Scientist: The target is a GRAM domain-containing protein from the Asgard group.

Target sequence: MFKKKSKIILEKFPEEDIIKKQVGANCFGQESKGLRQIRGNGVLILTDEELFFEYWVPEREIHIPIKSINAIEKTKWHLKKTKGRPLLKVNYFNDEGEEDSIAWWVNDVQEWVNVLERKILSS

Starting minibinder: NEDEELLEEVEKLIEELLKNYEEVTFAKFKKFLLKLKDYVPEKIIEEFIKEMFGPTPDDILYPVYEAREYQKILMKAILKYRRENQ

Colleague: All structures and binding outcomes here are computed predictions, and none has been measured.

Scientist: The first variant gives the binder leucine in place of Phe48, phenylalanine in place of Glu51 and glutamate in place of Tyr62. I claim it binds better. Agree?

Colleague: Disagree; predicted binding is far worse, with no reliable pose. Originally, Phe48 in helix 3 rests against target Met1, Glu51 hydrogen-bonds to the backbone of target Met1 and Phe2, and Tyr62 in strand 2 lies against target Arg39. Phenylalanine cannot supply those bonds, though any of the mutations could contribute.

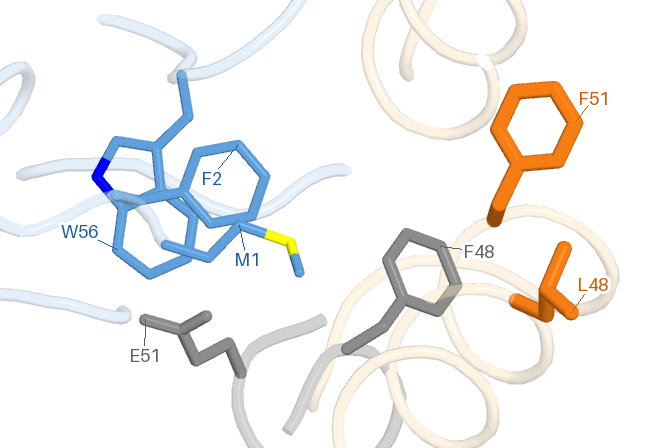
Phenylalanine for Glu51 and leucine for Phe48, overlaid on the parent pose near target Met1, Phe2 and Trp56, with old side chains gray, new ones orange and target residues blue. Here and below, any dashes link polar atoms that lie close in one sampled model; some don't hold up in repeat predictions, and the text doesn't count them.

Scientist: With tyrosine in place of Pro57 and glutamine in place of Ala77, does the binder hold on more tightly?

Colleague: Yes, the predictions say. Loop residue Pro57 only grazes target Lys83 and Arg85, whereas the larger tyrosine settles against Gly84 and Arg85. Gln77 in helix 4 keeps alanine's contact with target Met1. Either could explain the gain, and both enter the parent sequence.

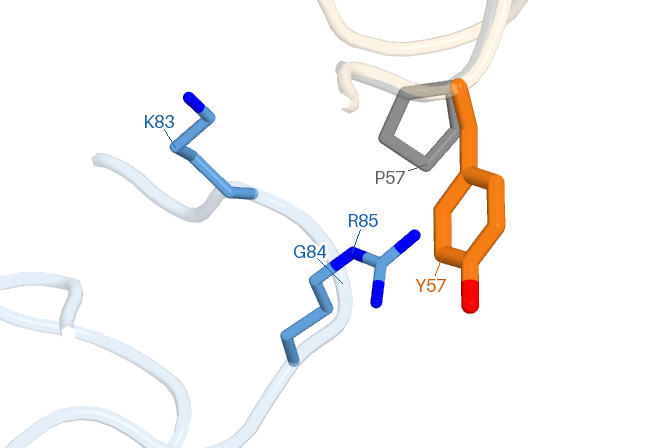
Tyrosine for Pro57, beside target Lys83, Gly84 and Arg85.

Scientist: Would valine in place of Glu51 and leucine in place of Glu69 make a stronger or weaker candidate?

Colleague: Much weaker, as modelled. Val51 touches target Trp56 and keeps its backbone bond to Asn41, but loses Met1 and Phe2. In helix 4, Leu69 still meets target Ile38, while neighboring Tyr70 loses that contact. Valine's short, nonpolar side chain plausibly fails to secure the target's N-terminus.

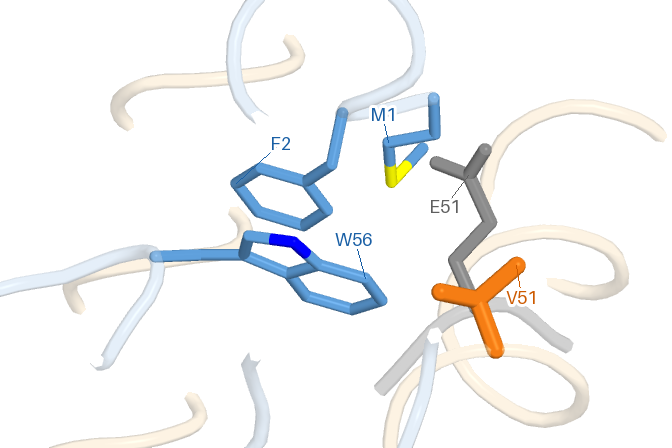
Valine for Glu51, near target Met1, Phe2 and Trp56.

Scientist: Do leucine in place of Glu51 and glutamate in place of Phe53 reduce binding?

Colleague: Yes, sharply in the prediction, leaving no dependable pose. Leucine also lacks Glu51's hydrogen-bonding carboxylate. Phe53 in helix 3 bonds to target Lys83 through its backbone, so its ring might matter more for the binder's own fold.

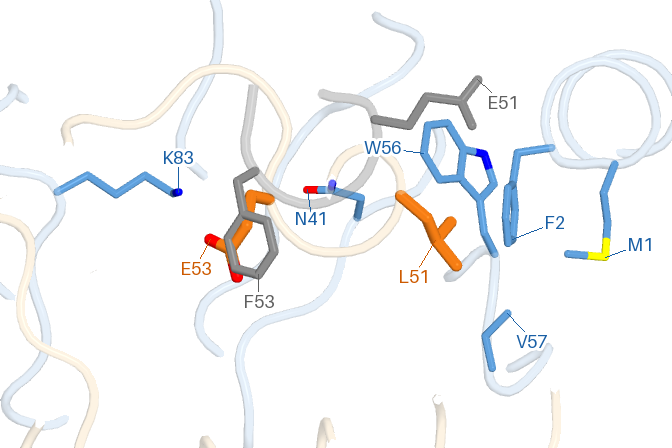
Leucine for Glu51 and glutamate for Phe53, near target Met1, Phe2, Asn41 and Lys83.

Scientist: I claim threonine in place of Ile60, glutamine in place of Leu61 and glutamate in place of Tyr70 improve binding.

Colleague: Disagree; computed binding is far worse, and the placement uncertain. In the parent, loop residue Ile60 leans on target Lys83, Leu61 makes a backbone bond to Arg39, and Tyr70 covers Ile38 while bonding to Arg39's backbone. These more polar replacements probably sacrifice hydrophobic packing.

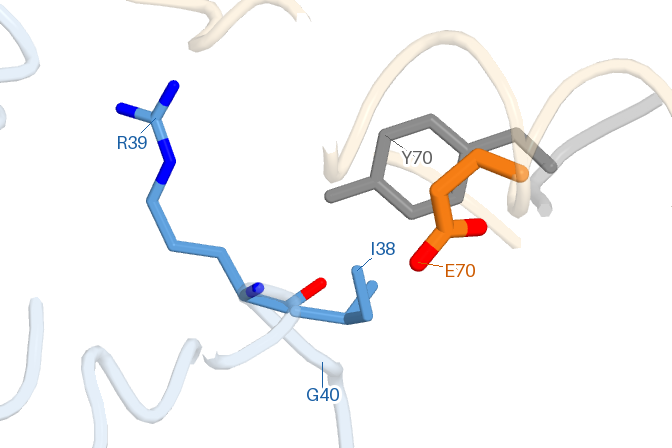
Glutamate for Tyr70, overlaid on the parent pose near target Ile38 and Arg39.

Scientist: Do asparagine in place of Thr56 and aspartate in place of Glu66 tighten the grip?

Colleague: Seemingly not; the predicted grip loosens greatly, and no convincing pose emerges. Loop residue Thr56 normally hydrogen-bonds to target Lys83. Glu66 in helix 4 forms salt bridges with target Arg39 and Lys81 and bonds to Arg39's backbone. Aspartate keeps the charge but may fall short of those partners, although its effect isn't isolated.

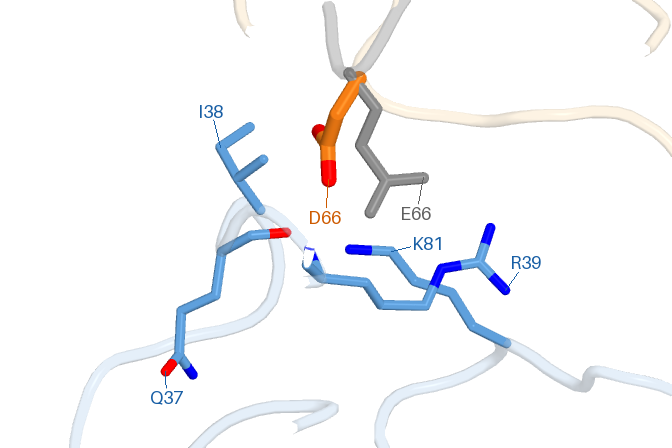
Aspartate for Glu66, overlaid on the parent pose near target Ile38, Arg39 and Lys81.

Scientist: Take serine in place of Glu47, glutamine in place of Tyr65 and phenylalanine in place of Ile73. Stronger or weaker?

Colleague: Far weaker, by prediction, with no trustworthy pose. The parent's Glu47 in helix 3 bonds to target Met1's backbone. In helix 4, Tyr65 lies against target Arg36 and Ile38 and bonds to Lys81 and Leu35's backbone, while Ile73 touches Val57. Serine may lack the reach, glutamine lacks the ring, and phenylalanine may crowd its site.

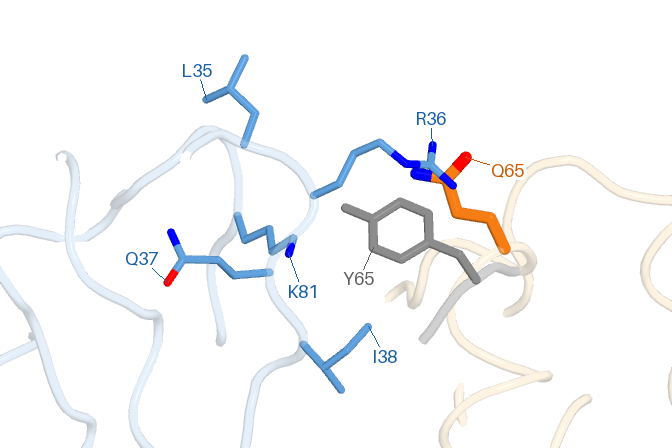
Glutamine for Tyr65, overlaid on the parent pose near target Leu35, Arg36, Ile38 and Lys81.

Scientist: Do proline in place of Glu66, methionine in place of Glu69 and valine in place of Ile73 reduce binding?

Colleague: Yes, predicted binding falls steeply, and the pose is unresolved. Proline removes the charge pairing with target Arg39 and Lys81 and could distort helix 4. The other mutations may disturb packing against target Ile38 and Val57.

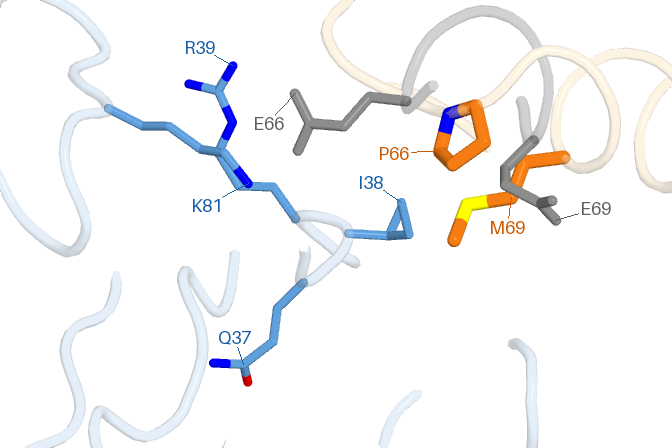
Proline for Glu66 and methionine for Glu69, overlaid on the parent pose near target Ile38, Arg39 and Lys81.

Scientist: My claim is that lysine in place of Glu47 and leucine in place of Tyr65 make a better binder.

Colleague: Disagree; it is expected to bind far worse and has no credible pose. Lysine reverses the charge beside target Met1. Leucine offers hydrophobic bulk but no hydroxyl for target Leu35 and Lys81. Either loss could matter.

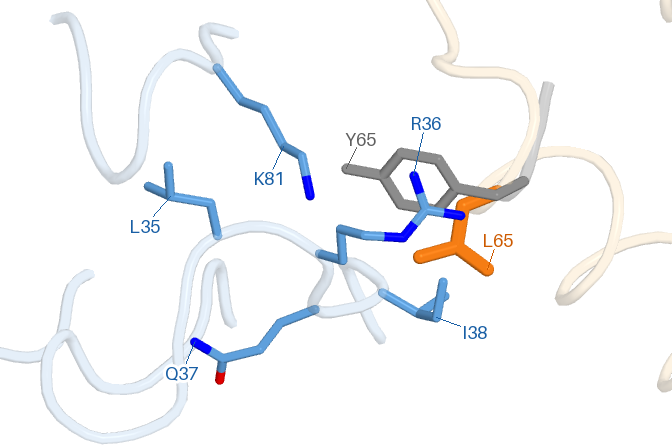
Leucine for Tyr65, overlaid on the parent pose near target Leu35, Arg36, Ile38 and Lys81.

Scientist: Is the hold tighter with tyrosine in place of Leu34, leucine in place of Pro55 and proline in place of Tyr57?

Colleague: Seemingly not; the modelled hold is far looser, with no settled pose. In the parent's loop, Pro55 rests on target Trp105 and makes a backbone bond to Arg85, which Tyr57 also touches. Leu34 in helix 2 has no lasting target contact. The loop or fold may shift, but the cause is unclear.

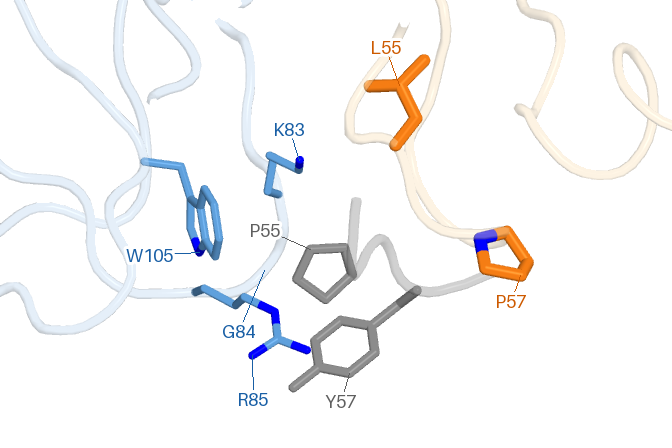
Leucine for Pro55 and proline for Tyr57, overlaid on the parent pose near target Gly84, Arg85 and Trp105.

Scientist: What about leucine in place of Phe29, asparagine in place of Gly54 and glutamate in place of Pro55: stronger or weaker?

Colleague: Stronger, the modelling suggests. Gly54 has no stable target contact, but asparagine hydrogen-bonds to target Asn41 and Gly24's backbone, bonds through its own backbone to Lys83, and touches Trp105. Glu55 keeps proline's contacts and adds a salt bridge to target Arg85. These gains probably outweigh the backbone bonds lost by binder Met52 and Phe53. Position 29 in helix 2 stays off the interface. All three mutations join the parent sequence.

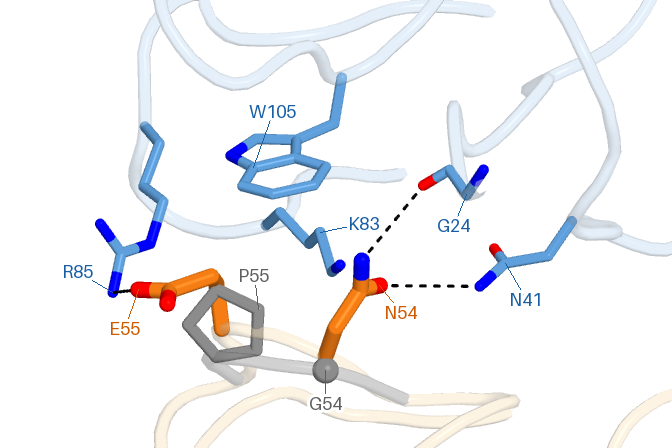
Glutamate for Pro55 and asparagine for Gly54, with target Gly24, Asn41, Lys83, Arg85 and Trp105.

Scientist: Do glutamine in place of Glu47 and serine in place of Glu51 reduce binding?

Colleague: Yes, heavily in the calculations, which give no reliable pose. Both replacements can hydrogen-bond, so polarity alone seems insufficient. The backbone of target Met1 and Phe2 may need glutamate's reach or charge.

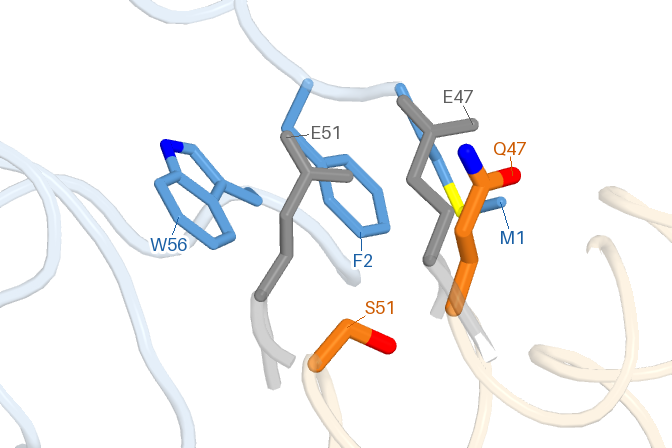
Serine for Glu51 and glutamine for Glu47, overlaid on the parent pose near target Met1 and Phe2.

Scientist: I claim lysine in place of Glu51 and glutamine in place of Glu66 give better binding.

Colleague: Disagree; the prediction is far worse, and the pose doubtful. Lysine cannot accept hydrogen bonds from the target's N-terminal backbone. Glutamine matches Glu66's length but cannot form salt bridges with target Arg39 and Lys81. Both changes are plausible causes.

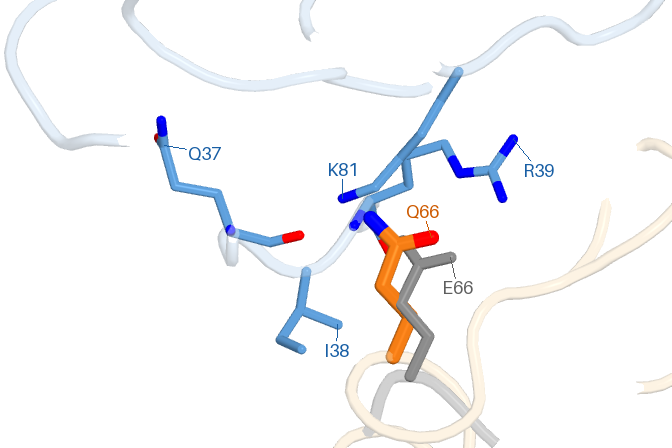
Glutamine for Glu66, overlaid on the parent pose near target Ile38, Arg39 and Lys81.

Scientist: Does the binder hold more tightly with methionine in place of Ile44 and isoleucine in place of Met75?

Colleague: Seemingly yes, as computed. Ile44 in helix 3 just brushes target Met1, whereas the longer, flexible methionine nestles against it. Binder Phe48 and Gln77 also gain contact with target Phe2, suggesting a snugger hydrophobic fit. Position 75 in helix 4 has no persistent target contact either way. The parent sequence takes both mutations.

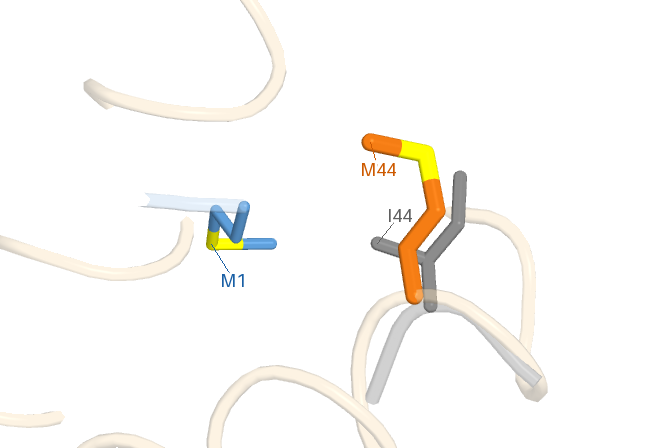
Methionine for Ile44, beside target Met1.

Scientist: Would arginine in place of Glu47, tyrosine in place of Glu51 and valine in place of Tyr70 be stronger or weaker?

Colleague: Weaker, the predictions indicate. Arg47 scarcely reaches target Met1. Tyr51 retains contact with target Phe2 and Asn41 but loses the bonds to the N-terminal backbone. The small Val70 loses target Ile38 and Arg39, and binder Gln77 loses Phe2. Both patches seem to suffer.

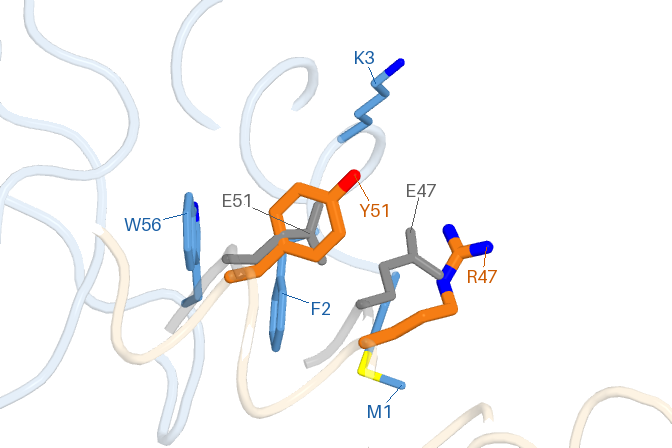
Tyrosine for Glu51 and arginine for Glu47, near target Met1, Phe2 and Trp56.

Scientist: Do proline in place of Tyr57, tyrosine in place of Ile78 and isoleucine in place of Leu79 reduce binding?

Colleague: No, predicted binding increases, and these mutations are kept. The contacts don't explain it. Pro57 gives up tyrosine's packing against target Arg85, Tyr78 loses a faint contact with Met1, and position 79, also in helix 4, stays off the interface. Tyr57 is evidently dispensable in this background.

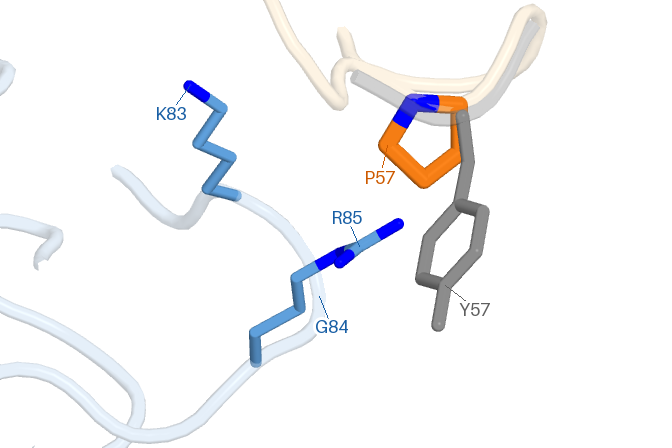
Proline for Tyr57, beside target Lys83, Gly84 and Arg85.

Scientist: Which design is best overall?

Colleague: That last variant, which has a confidently modelled interface and far better predicted binding than the start.

Final sequence: NEDEELLEEVEKLIEELLKNYEEVTFAKLKKFLLKLKDYVPEKMIEEFIKEMFNETPDDILYPVYEAREYQKILIKQYIKYRRENQ

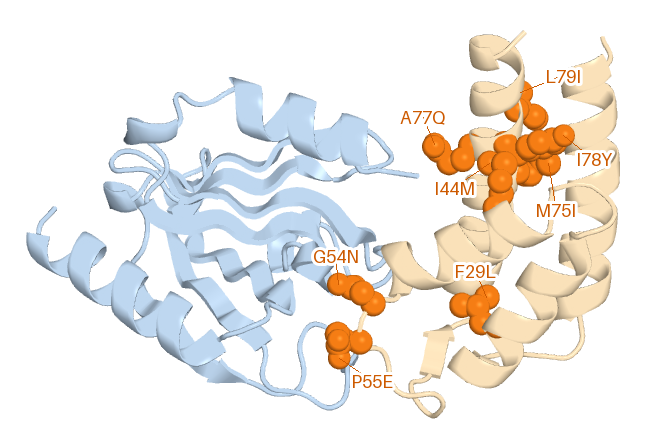
The final complex, with the target pale blue, the binder pale orange and side chains that differ from the start as orange spheres.

Scientist: So what does this target want?

Colleague: Mutations always come in groups here, so individual roles are inferred. Around target Met1 and Phe2, the predictions favor the binder's Glu47 and Glu51 for backbone hydrogen bonds, with hydrophobic Met44, Phe48 and Met52 alongside Gln77 for packing. At target Ile38, Arg39 and Lys81, they favor a long acidic side chain at 66, flanked by the rings and hydroxyls of Tyr65 and Tyr70. Tyr62, Glu69 and Ile73 add packing nearby. In the loop, they favor polar Asn54 facing target Gly24 and Asn41, acidic Glu55 facing Arg85, and hydrophobic Ile60 against Lys83. They argue against shortening, neutralizing or reversing the glutamates at 47, 51 and 66, and against stripping the rings from 65 and 70.